Designing an antibody Fv against ZapA

The target is the cell division protein ZapA from a Bacteroidota bacterium.

Target sequence: MKDKLSIKVSIAGRIYPVTIERSEEENVRKAVKAINEKVSDYEKNFDIKDRQDLLAMASLNFASKSVELEHSSHKDERSILDRLEKADKLISAELGR

Starting Fv: VH: QVQLQESGAEVMKPGASVKISCKATGYSITEGIMEWVKQRPGHGLEWIGEIWVRLGFIYYNEKFKGKATFTADTSSNTAYMQLSSLTSEDSAVYYCARETPDDHYWGQGTTLTVSS VL: DIELTQSPATLSVTPGDSVSLSCRASQSVDDELHWYQQKSHESPRLLIKYATTLQSGIPSRFSGSGSGTDFTLSINSVETEDFGMYFCQQGYFVHSTFGGGTKLEIK

This is the structural model for those sequences.
């Protein structure tokens, strides 16, 4: 509770009160900036004026990136595990096991 | 054009309650938050709290918990603030306000005088 | 609660002078600092939003600067219509706060 903050953020022309963890404040502010930049890009490049449409497209963009990051993280973990397994096999062979 | 029209001046006795209205035109009060601000004669501005009408979130300045109560009537596009158990310290001008990234809109103010 | 300290409390000037008004926040409010003018018996009027952005319809002699904790409102060549109260407000937190104000008055 005492590690919570209630802040105001502006998203797509509307102000929202949000309650966040104090440790996440900087990340939340960066995320808001990224959303608004993407909304502005869609509005300018595709002549979209409807707020719901703008937010839907921005949401898809960021959700797609999140899914990609999830897949990349799993691949990195598997690669590390594969390298550890290979090292273990080499060590076992040298010891006559 | 966005406009906020508050109810007229009130003269009240200590211990009474008063309900100040803030009628919005030019936008729907469900589109954002409505704030309430107190200004005593010769003093600065003091935030009382806010209501996010669509989602029903209400935030009070701790000093005003139990003193102020926010409500809204979407059919009349009107926000309300009730002040209870009035004392002379409640004598002030009260504003409703709407903040957007593009502009900040203020009601004309409601003068409340609490006297015995 | 975050405090906004405005200085000076009163600023007496002659039309044509250039002035600076200070607003200091007790903790960072990033760029979520706004400046208002309030004339006698009127509602506050937004002058500067997000520390530096001049509001539409406000004369260009008004400007804002700063970020974080230290903010300045500047008026280049004060005009007679500029006399009145000036407030800063932080919109960073849900619990909004206002500075105590600076009175700009004729010398």
């Amino acid at each position: 509770m005492k590690d919570k903050l209630s802040i105001k953020v502006s998203i797509a022309g509307r102000i929202y009160p949000v309650t966040i963890e104090r440790s996440e404040e900087e990340n939340v502010r960066k995320a808001v900036k990224a959303i608004n930049e993407k909304v502005s890009d869609y509005e300018k490049n595709f002549d979209i004026k409807d707020r719901q449409d703008l937010l839907a497209m921005a949401s898809l963009n960021f959700a797609s990136k999140s899914v990609e990051l999830e897949h990349s993280s799993h691949k990195d973990e598997r690669s590390i595990l594969d390298r550890l397994e290979k090292a273990d096999k080499l060590i076992s062979a040298e010891l006559g096991r | 054009q966005v406009q906020l029209q508050e109810s007229g001046a009130e003269v009240m006795k200590p211990g009474a309650s008063v309900k100040i209205s803030c009628k919005a035109t030019g936008y729907s009060i469900t589109e954002g938050i409505m704030e309430w601000v107190k200004q005593r004669p010769g003093h600065g501005l003091e935030w009382i709290g806010e209501i996010w009408v669509r989602l029903g979130f209400i935030y009070y300045n701790e000093k005003f918990k139990g003193k102020a109560t926010f409500t809204a009537d979407t059919s009349s596009n009107t926000a309300y603030m009730q002040l209870s158990s009035l004392t002379s310290e409640d004598s002030a001008v009260y504003y409703c306000a709407r903040e957007t990234p593009d502009d900040h809109y203020w009601g004309q103010g409601t003068t409340l005088t609490v006297s015995s | 609660d975050i405090e906004l300290t405005q200085s000076p409390a009163t600023l007496s000037v002659t039309p044509g002078d250039s002035v600076s008004l200070s607003c200091r926040a007790s903790q960072s409010v990033d760029d979520e600092l706004h400046w208002y003018q309030q004339k006698s018996h009127e509602s506050p009027r937004l002058l500067i939003k997000y520390a530096t952005t001049l509001q539409s319809g406000i004369p260009s002699r008004f400007s804002g600067s700063g970020s974080g904790t230290d903010f300045t409102l500047s008026i280049n060549s004060v005009e007679t219509e500029d006399f009145g109260m000036y407030f800063c407000q932080q919109g960073y937190f849900v619990h909004s706060t206002f500075g105590g104000g600076t009175k700009l008055e004729i010398k």

The site comprises ZapA strand residues within Leu5–Ser10 and Arg14–Thr19, the loop residue Gly13, and the helix residues Glu25 and Arg29. Numbering is sequential along each chain, and antibody residues are marked heavy-chain or light-chain. All structures and binding changes here are computed predictions, unconfirmed by measurement. Each design is made from and compared with the reference, the best so far, initially the starting Fv.

1. Does heavy-chain Thr100Asp + light-chain Tyr92Phe make the association less stable? The threonine grazes ZapA Ile15, while the tyrosine contacts Ile7, Glu25 and Arg29, hydrogen-bonding to Glu25 and, through its backbone, to Lys8 and Arg29. Yes, predicted stability falls, and the reference stays. No reliable bound arrangement emerges, so contacts cannot show which mutation is responsible.

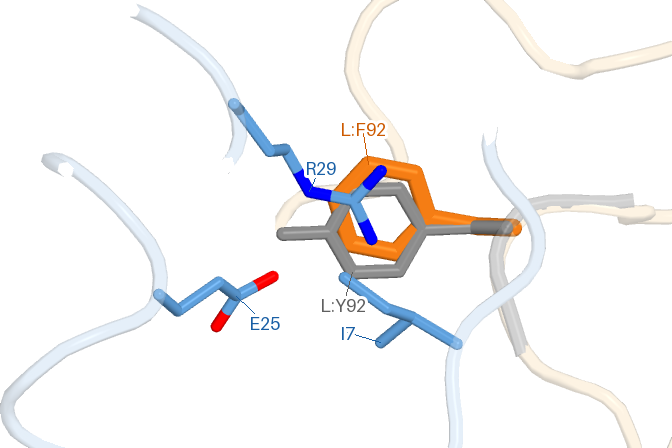
Light-chain Tyr92Phe with ZapA Ile7, Glu25 and Arg29, showing the old side chain in gray, the new in orange and target residues in blue. Throughout, dashed lines are the polar contacts of just the one model drawn; some don't hold up in repeat predictions, and the text doesn't count them.

2. What is the expected affinity change for heavy-chain Glu35Gln, which replaces a salt-bridge partner of ZapA Lys8? None to speak of, so the reference stays. Glutamine only brushes Lys8. Heavy-chain Trp52 gains contact with ZapA Lys8 and Ile15, while heavy-chain Ile33 loses ZapA Pro17, and these shifts may cancel out.

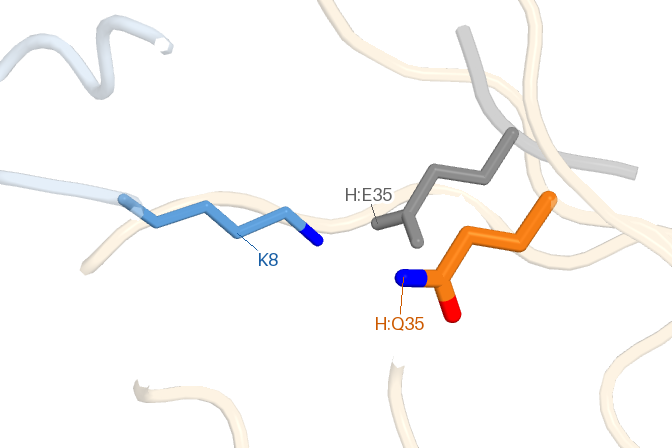
Heavy-chain Glu35Gln with ZapA Lys8.

3. Does heavy-chain Glu99Leu + Pro101Val impair binding? The glutamate forms a salt bridge with ZapA Lys8 and rests against Ile15, and the proline meets Gly13 and Ile15. No, predicted binding improves, and this becomes the reference. Leucine only skims Ile15, while valine keeps the proline's contacts. Shedding a charge beside hydrophobic Ile15 may help, but the contacts show no clear gain, and neither mutation is tested alone.

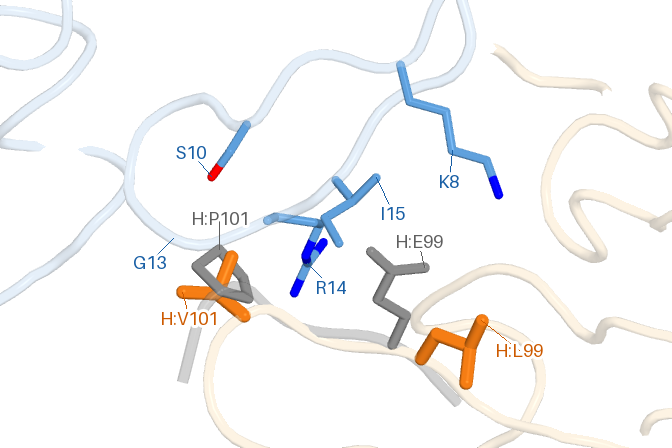
Heavy-chain Glu99Leu + Pro101Val with ZapA Lys8, Gly13 and Ile15.

4. Does light-chain Tyr92Phe alone destabilize the association? Here the tyrosine hydrogen-bonds to ZapA Glu25 and Arg29, in addition to its backbone bonds. No, computed stability is about the same, and tyrosine stays. Phenylalanine still lies against Arg29 and keeps the backbone bonds to Lys8 and Arg29, so the hydroxyl seems dispensable. This casts suspicion on heavy-chain Thr100Asp in design 1, although the reference has since changed.

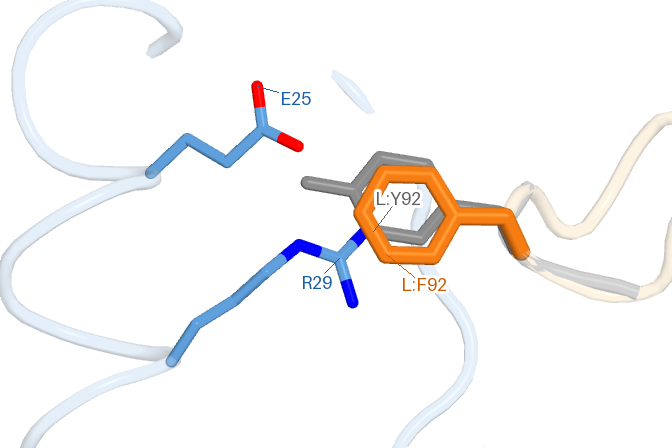
Light-chain Tyr92Phe with ZapA Glu25 and Arg29.

5. What affinity change is expected for heavy-chain Ile33Thr + Glu50Tyr? The isoleucine rests on ZapA Pro17, and the glutamate forms a salt bridge with Lys8. A large decrease is predicted, and both mutations are dropped. The complex cannot be modelled reliably. Losing a nonpolar contact, losing a charge pair or adding a bulky ring could each contribute.

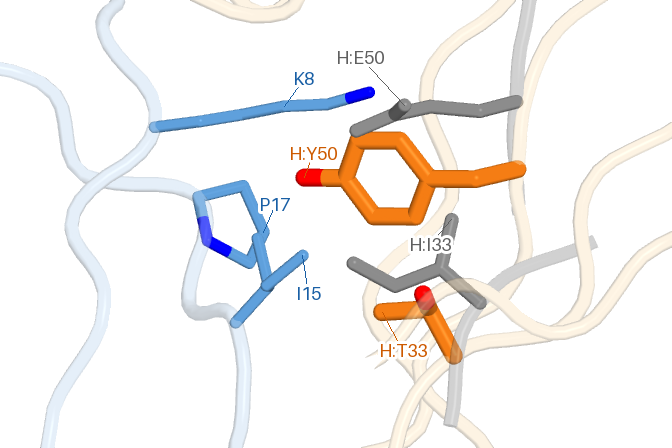
Heavy-chain Ile33Thr + Glu50Tyr with ZapA Lys8, Ile15 and Pro17.

6. Does heavy-chain Tyr59Met, replacing a ring that sits against ZapA Pro17, impair binding? No, modelled binding improves, giving a new reference. Methionine contacts ZapA Ser6, heavy-chain Phe57 takes up ZapA Pro17, and heavy-chain Trp52 reaches ZapA Arg14. A flexible side chain may let these neighbours settle, apparently outweighing a lost hydrogen bond to ZapA Glu25 and the approach of heavy-chain Arg54 to the similarly charged ZapA Arg14.

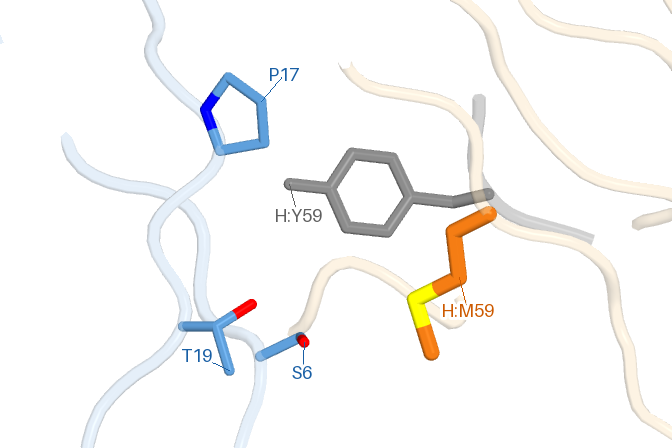
Heavy-chain Tyr59Met with ZapA Ser6, Pro17 and Thr19.

7. Does heavy-chain Glu31Tyr make the association less stable? The glutamate makes only marginal contact with ZapA Arg14. Yes, the association is predicted to be far less stable, so glutamate stays. Tyrosine finds no lasting contact, and heavy-chain Trp52 and Arg54 both part from ZapA Arg14. A negative charge may help position that arginine, or the ring may fit poorly.

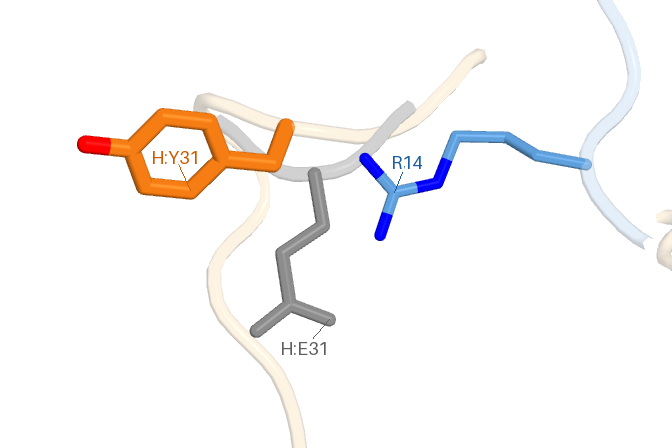
Heavy-chain Glu31Tyr with ZapA Arg14.

8. What is the expected affinity change for heavy-chain Val101Leu, where valine nestles against ZapA Gly13 and Ile15? A large decrease, so valine stays. There is no dependable bound structure to explain it, but the longer leucine may be too big for this spot.

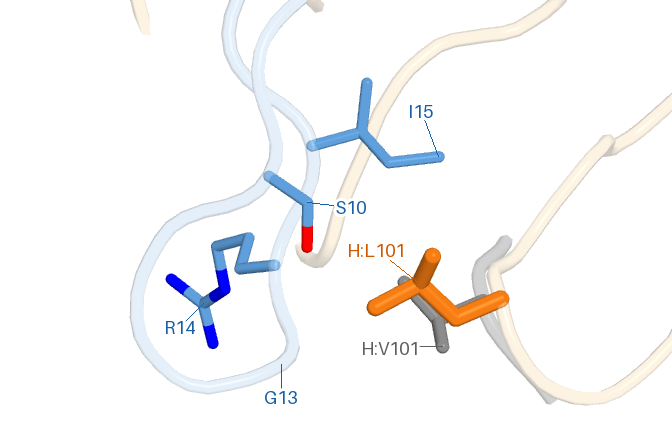
Heavy-chain Val101Leu with ZapA Ser10, Gly13, Arg14 and Ile15.

9. Does light-chain Tyr50Met, replacing a ring that just reaches ZapA Ile15, impair binding? Yes, predicted binding is impaired, and the reference stays. Methionine makes no persistent contact with ZapA. The ring may support nearby loops, but its faint contact explains little.

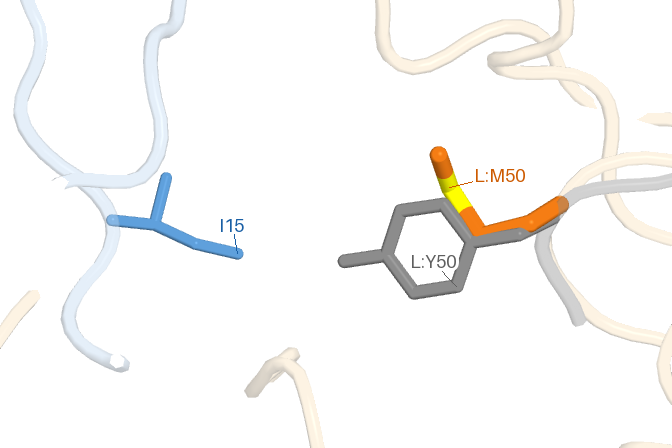
Light-chain Tyr50Met with ZapA Ile15.

10. Does heavy-chain Met59Val, at a position contacting ZapA Ser6, destabilize the association? Yes, computed stability drops, and methionine is kept. Valine loses regular contact with the target, although light-chain Tyr92 regains ZapA Ile7 and Glu25. The short, branched side chain probably lacks the reach for Ser6.

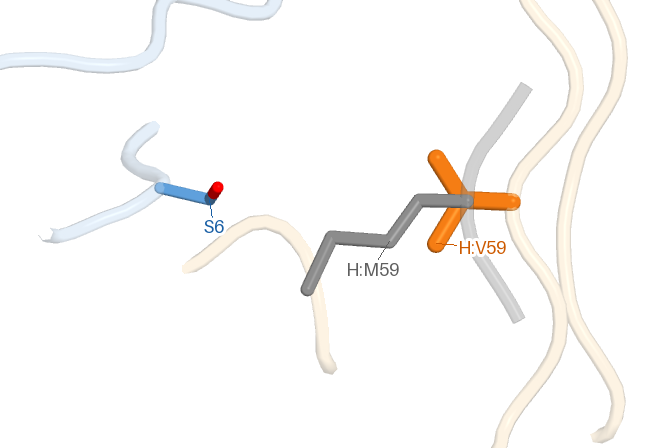
Heavy-chain Met59Val with ZapA Ser6.

11. What affinity change is expected for heavy-chain Glu31Trp, where glutamate lightly touches ZapA Arg14? A large decrease, and the reference stays. Tryptophan also grazes Arg14, heavy-chain Arg54 moves away from it, and light-chain Tyr92 regains its hydrogen bond to ZapA Glu25. These contacts do not explain the loss, but together with design 7 the result suggests that an acid suits this position better than a large ring.

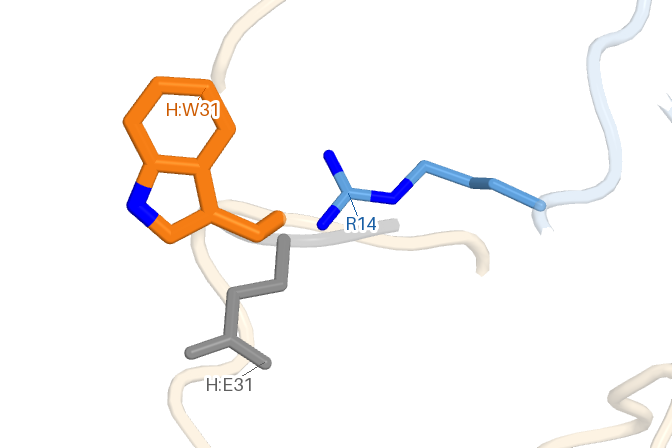
Heavy-chain Glu31Trp with ZapA Arg14.

12. Does light-chain Val94Gln impair binding? The valine fits against ZapA Ser6, Ile7 and Pro17 and shares a backbone hydrogen bond with Ser6. Yes, modelled binding is severely impaired, so valine stays. Glutamine keeps that bond but trades Ile7 for Lys8, while heavy-chain Met59 and Trp52 lose ZapA Ser6 and Arg14, respectively. A longer, polar side chain probably disrupts this largely nonpolar patch.

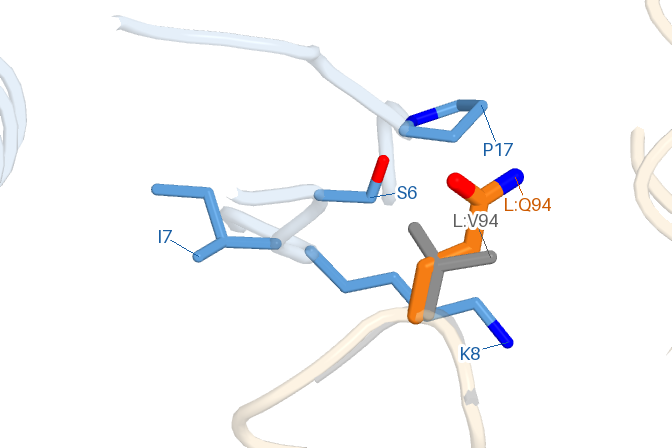
Light-chain Val94Gln with ZapA Ser6, Ile7, Lys8 and Pro17.

13. Does heavy-chain Trp52Tyr make the association less stable? The tryptophan lies against ZapA Arg14, Tyr16 and Pro17. No, predicted stability rises, and this becomes the reference. Tyrosine keeps Tyr16 and Pro17 but releases Arg14, and heavy-chain Ile33 gains ZapA Ile15. The smaller ring may allow a closer fit along the strand.

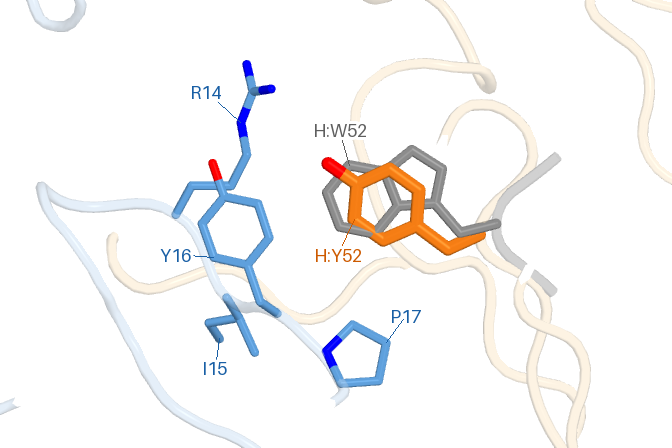
Heavy-chain Trp52Tyr with ZapA Arg14, Ile15, Tyr16 and Pro17.

14. What is the expected affinity change for heavy-chain Leu55Ile + light-chain Tyr92Arg + light-chain Phe93Tyr? On ZapA, the leucine touches Tyr16, the tyrosine bonds to Lys8 and Arg29, and the phenylalanine covers Leu5 and Ile7. An increase is predicted, and all three join the reference. Isoleucine shifts to ZapA Pro17. Arginine keeps the backbone bonds, despite lying near the like charge of ZapA Arg29. The new tyrosine retains the phenylalanine's contacts and hydrogen-bonds to ZapA Glu25. Light-chain Glu32 gains a salt bridge with ZapA Arg29, while heavy-chain Val101 loses ZapA Gly13. The added polar bonds may explain the gain, but no single mutation can be credited.

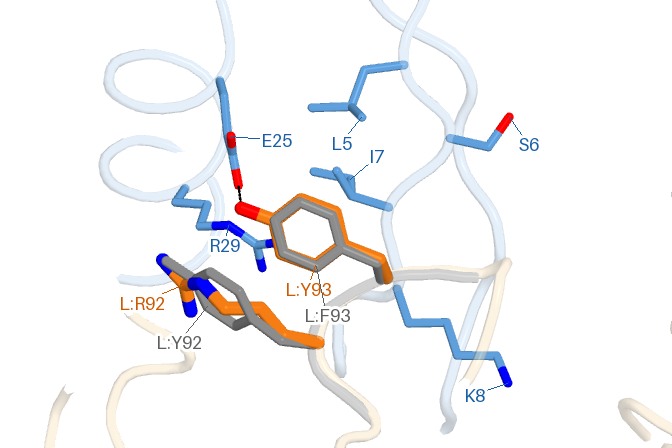
Light-chain Tyr92Arg + Phe93Tyr with ZapA Leu5, Ile7, Lys8, Glu25 and Arg29.

15. Does heavy-chain Glu31Asp impair binding? The glutamate now has a backbone hydrogen bond with ZapA Arg14. No, predicted binding is left about the same, and the reference stays. Aspartate only brushes Arg14, suggesting that negative charge or modest size matters more than that bond.

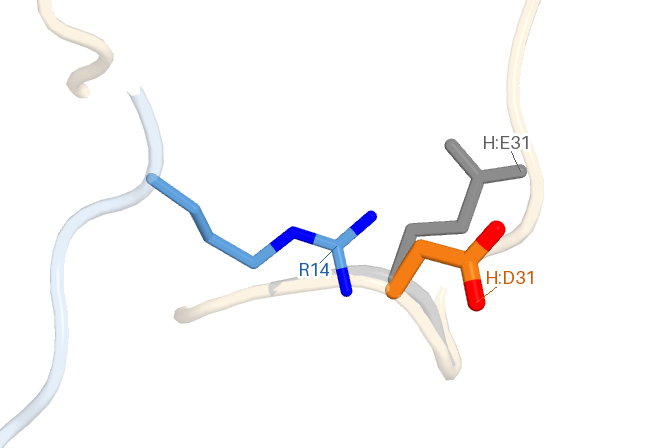
Heavy-chain Glu31Asp with ZapA Arg14.

Design 14 is the best overall, with a confidently modelled interface and far better predicted binding than the start. It carries heavy-chain Trp52Tyr + Leu55Ile + Tyr59Met + Glu99Leu + Pro101Val and light-chain Tyr92Arg + Phe93Tyr.

Final Fv: VH: QVQLQESGAEVMKPGASVKISCKATGYSITEGIMEWVKQRPGHGLEWIGEIYVRIGFIMYNEKFKGKATFTADTSSNTAYMQLSSLTSEDSAVYYCARLTVDDHYWGQGTTLTVSS VL: DIELTQSPATLSVTPGDSVSLSCRASQSVDDELHWYQQKSHESPRLLIKYATTLQSGIPSRFSGSGSGTDFTLSINSVETEDFGMYFCQQGRYVHSTFGGGTKLEIK

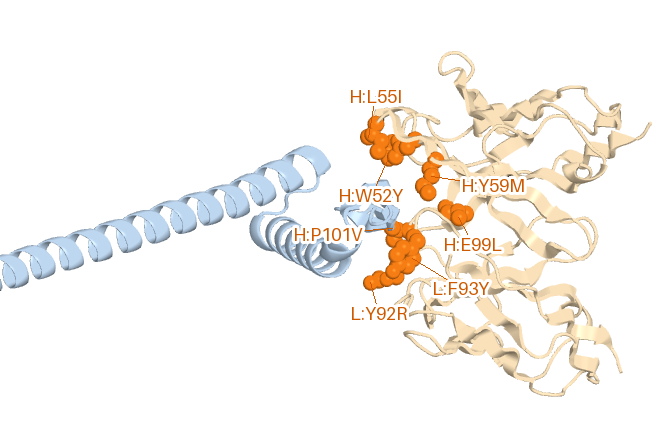
The final complex, with ZapA pale blue, the Fv pale orange and side chains that differ from the start as orange spheres.

The predictions favor a snug, mostly nonpolar surface over ZapA Ile15, Tyr16 and Pro17, built from heavy-chain Ile33, Tyr52, Ile55, Phe57 and Val101, with flexible heavy-chain Met59 reaching ZapA Ser6. They favor an acid at heavy-chain 31, near ZapA Arg14. Heavy-chain Glu35 and Glu50 pair with ZapA Lys8, though the former tolerates glutamine.

Light-chain 92 and 94 hold ZapA's first strand through backbone bonds. The former accepts different side chains, while the latter favors compact valine. Light-chain Tyr93 and Glu32 supply polar partners for ZapA Glu25 and Arg29. The predictions disfavor large rings at heavy-chain 31, leucine at heavy-chain 101, valine at heavy-chain 59, methionine at light-chain 50, glutamine at light-chain 94, heavy-chain Ile33Thr + Glu50Tyr together, and possibly aspartate at heavy-chain 100.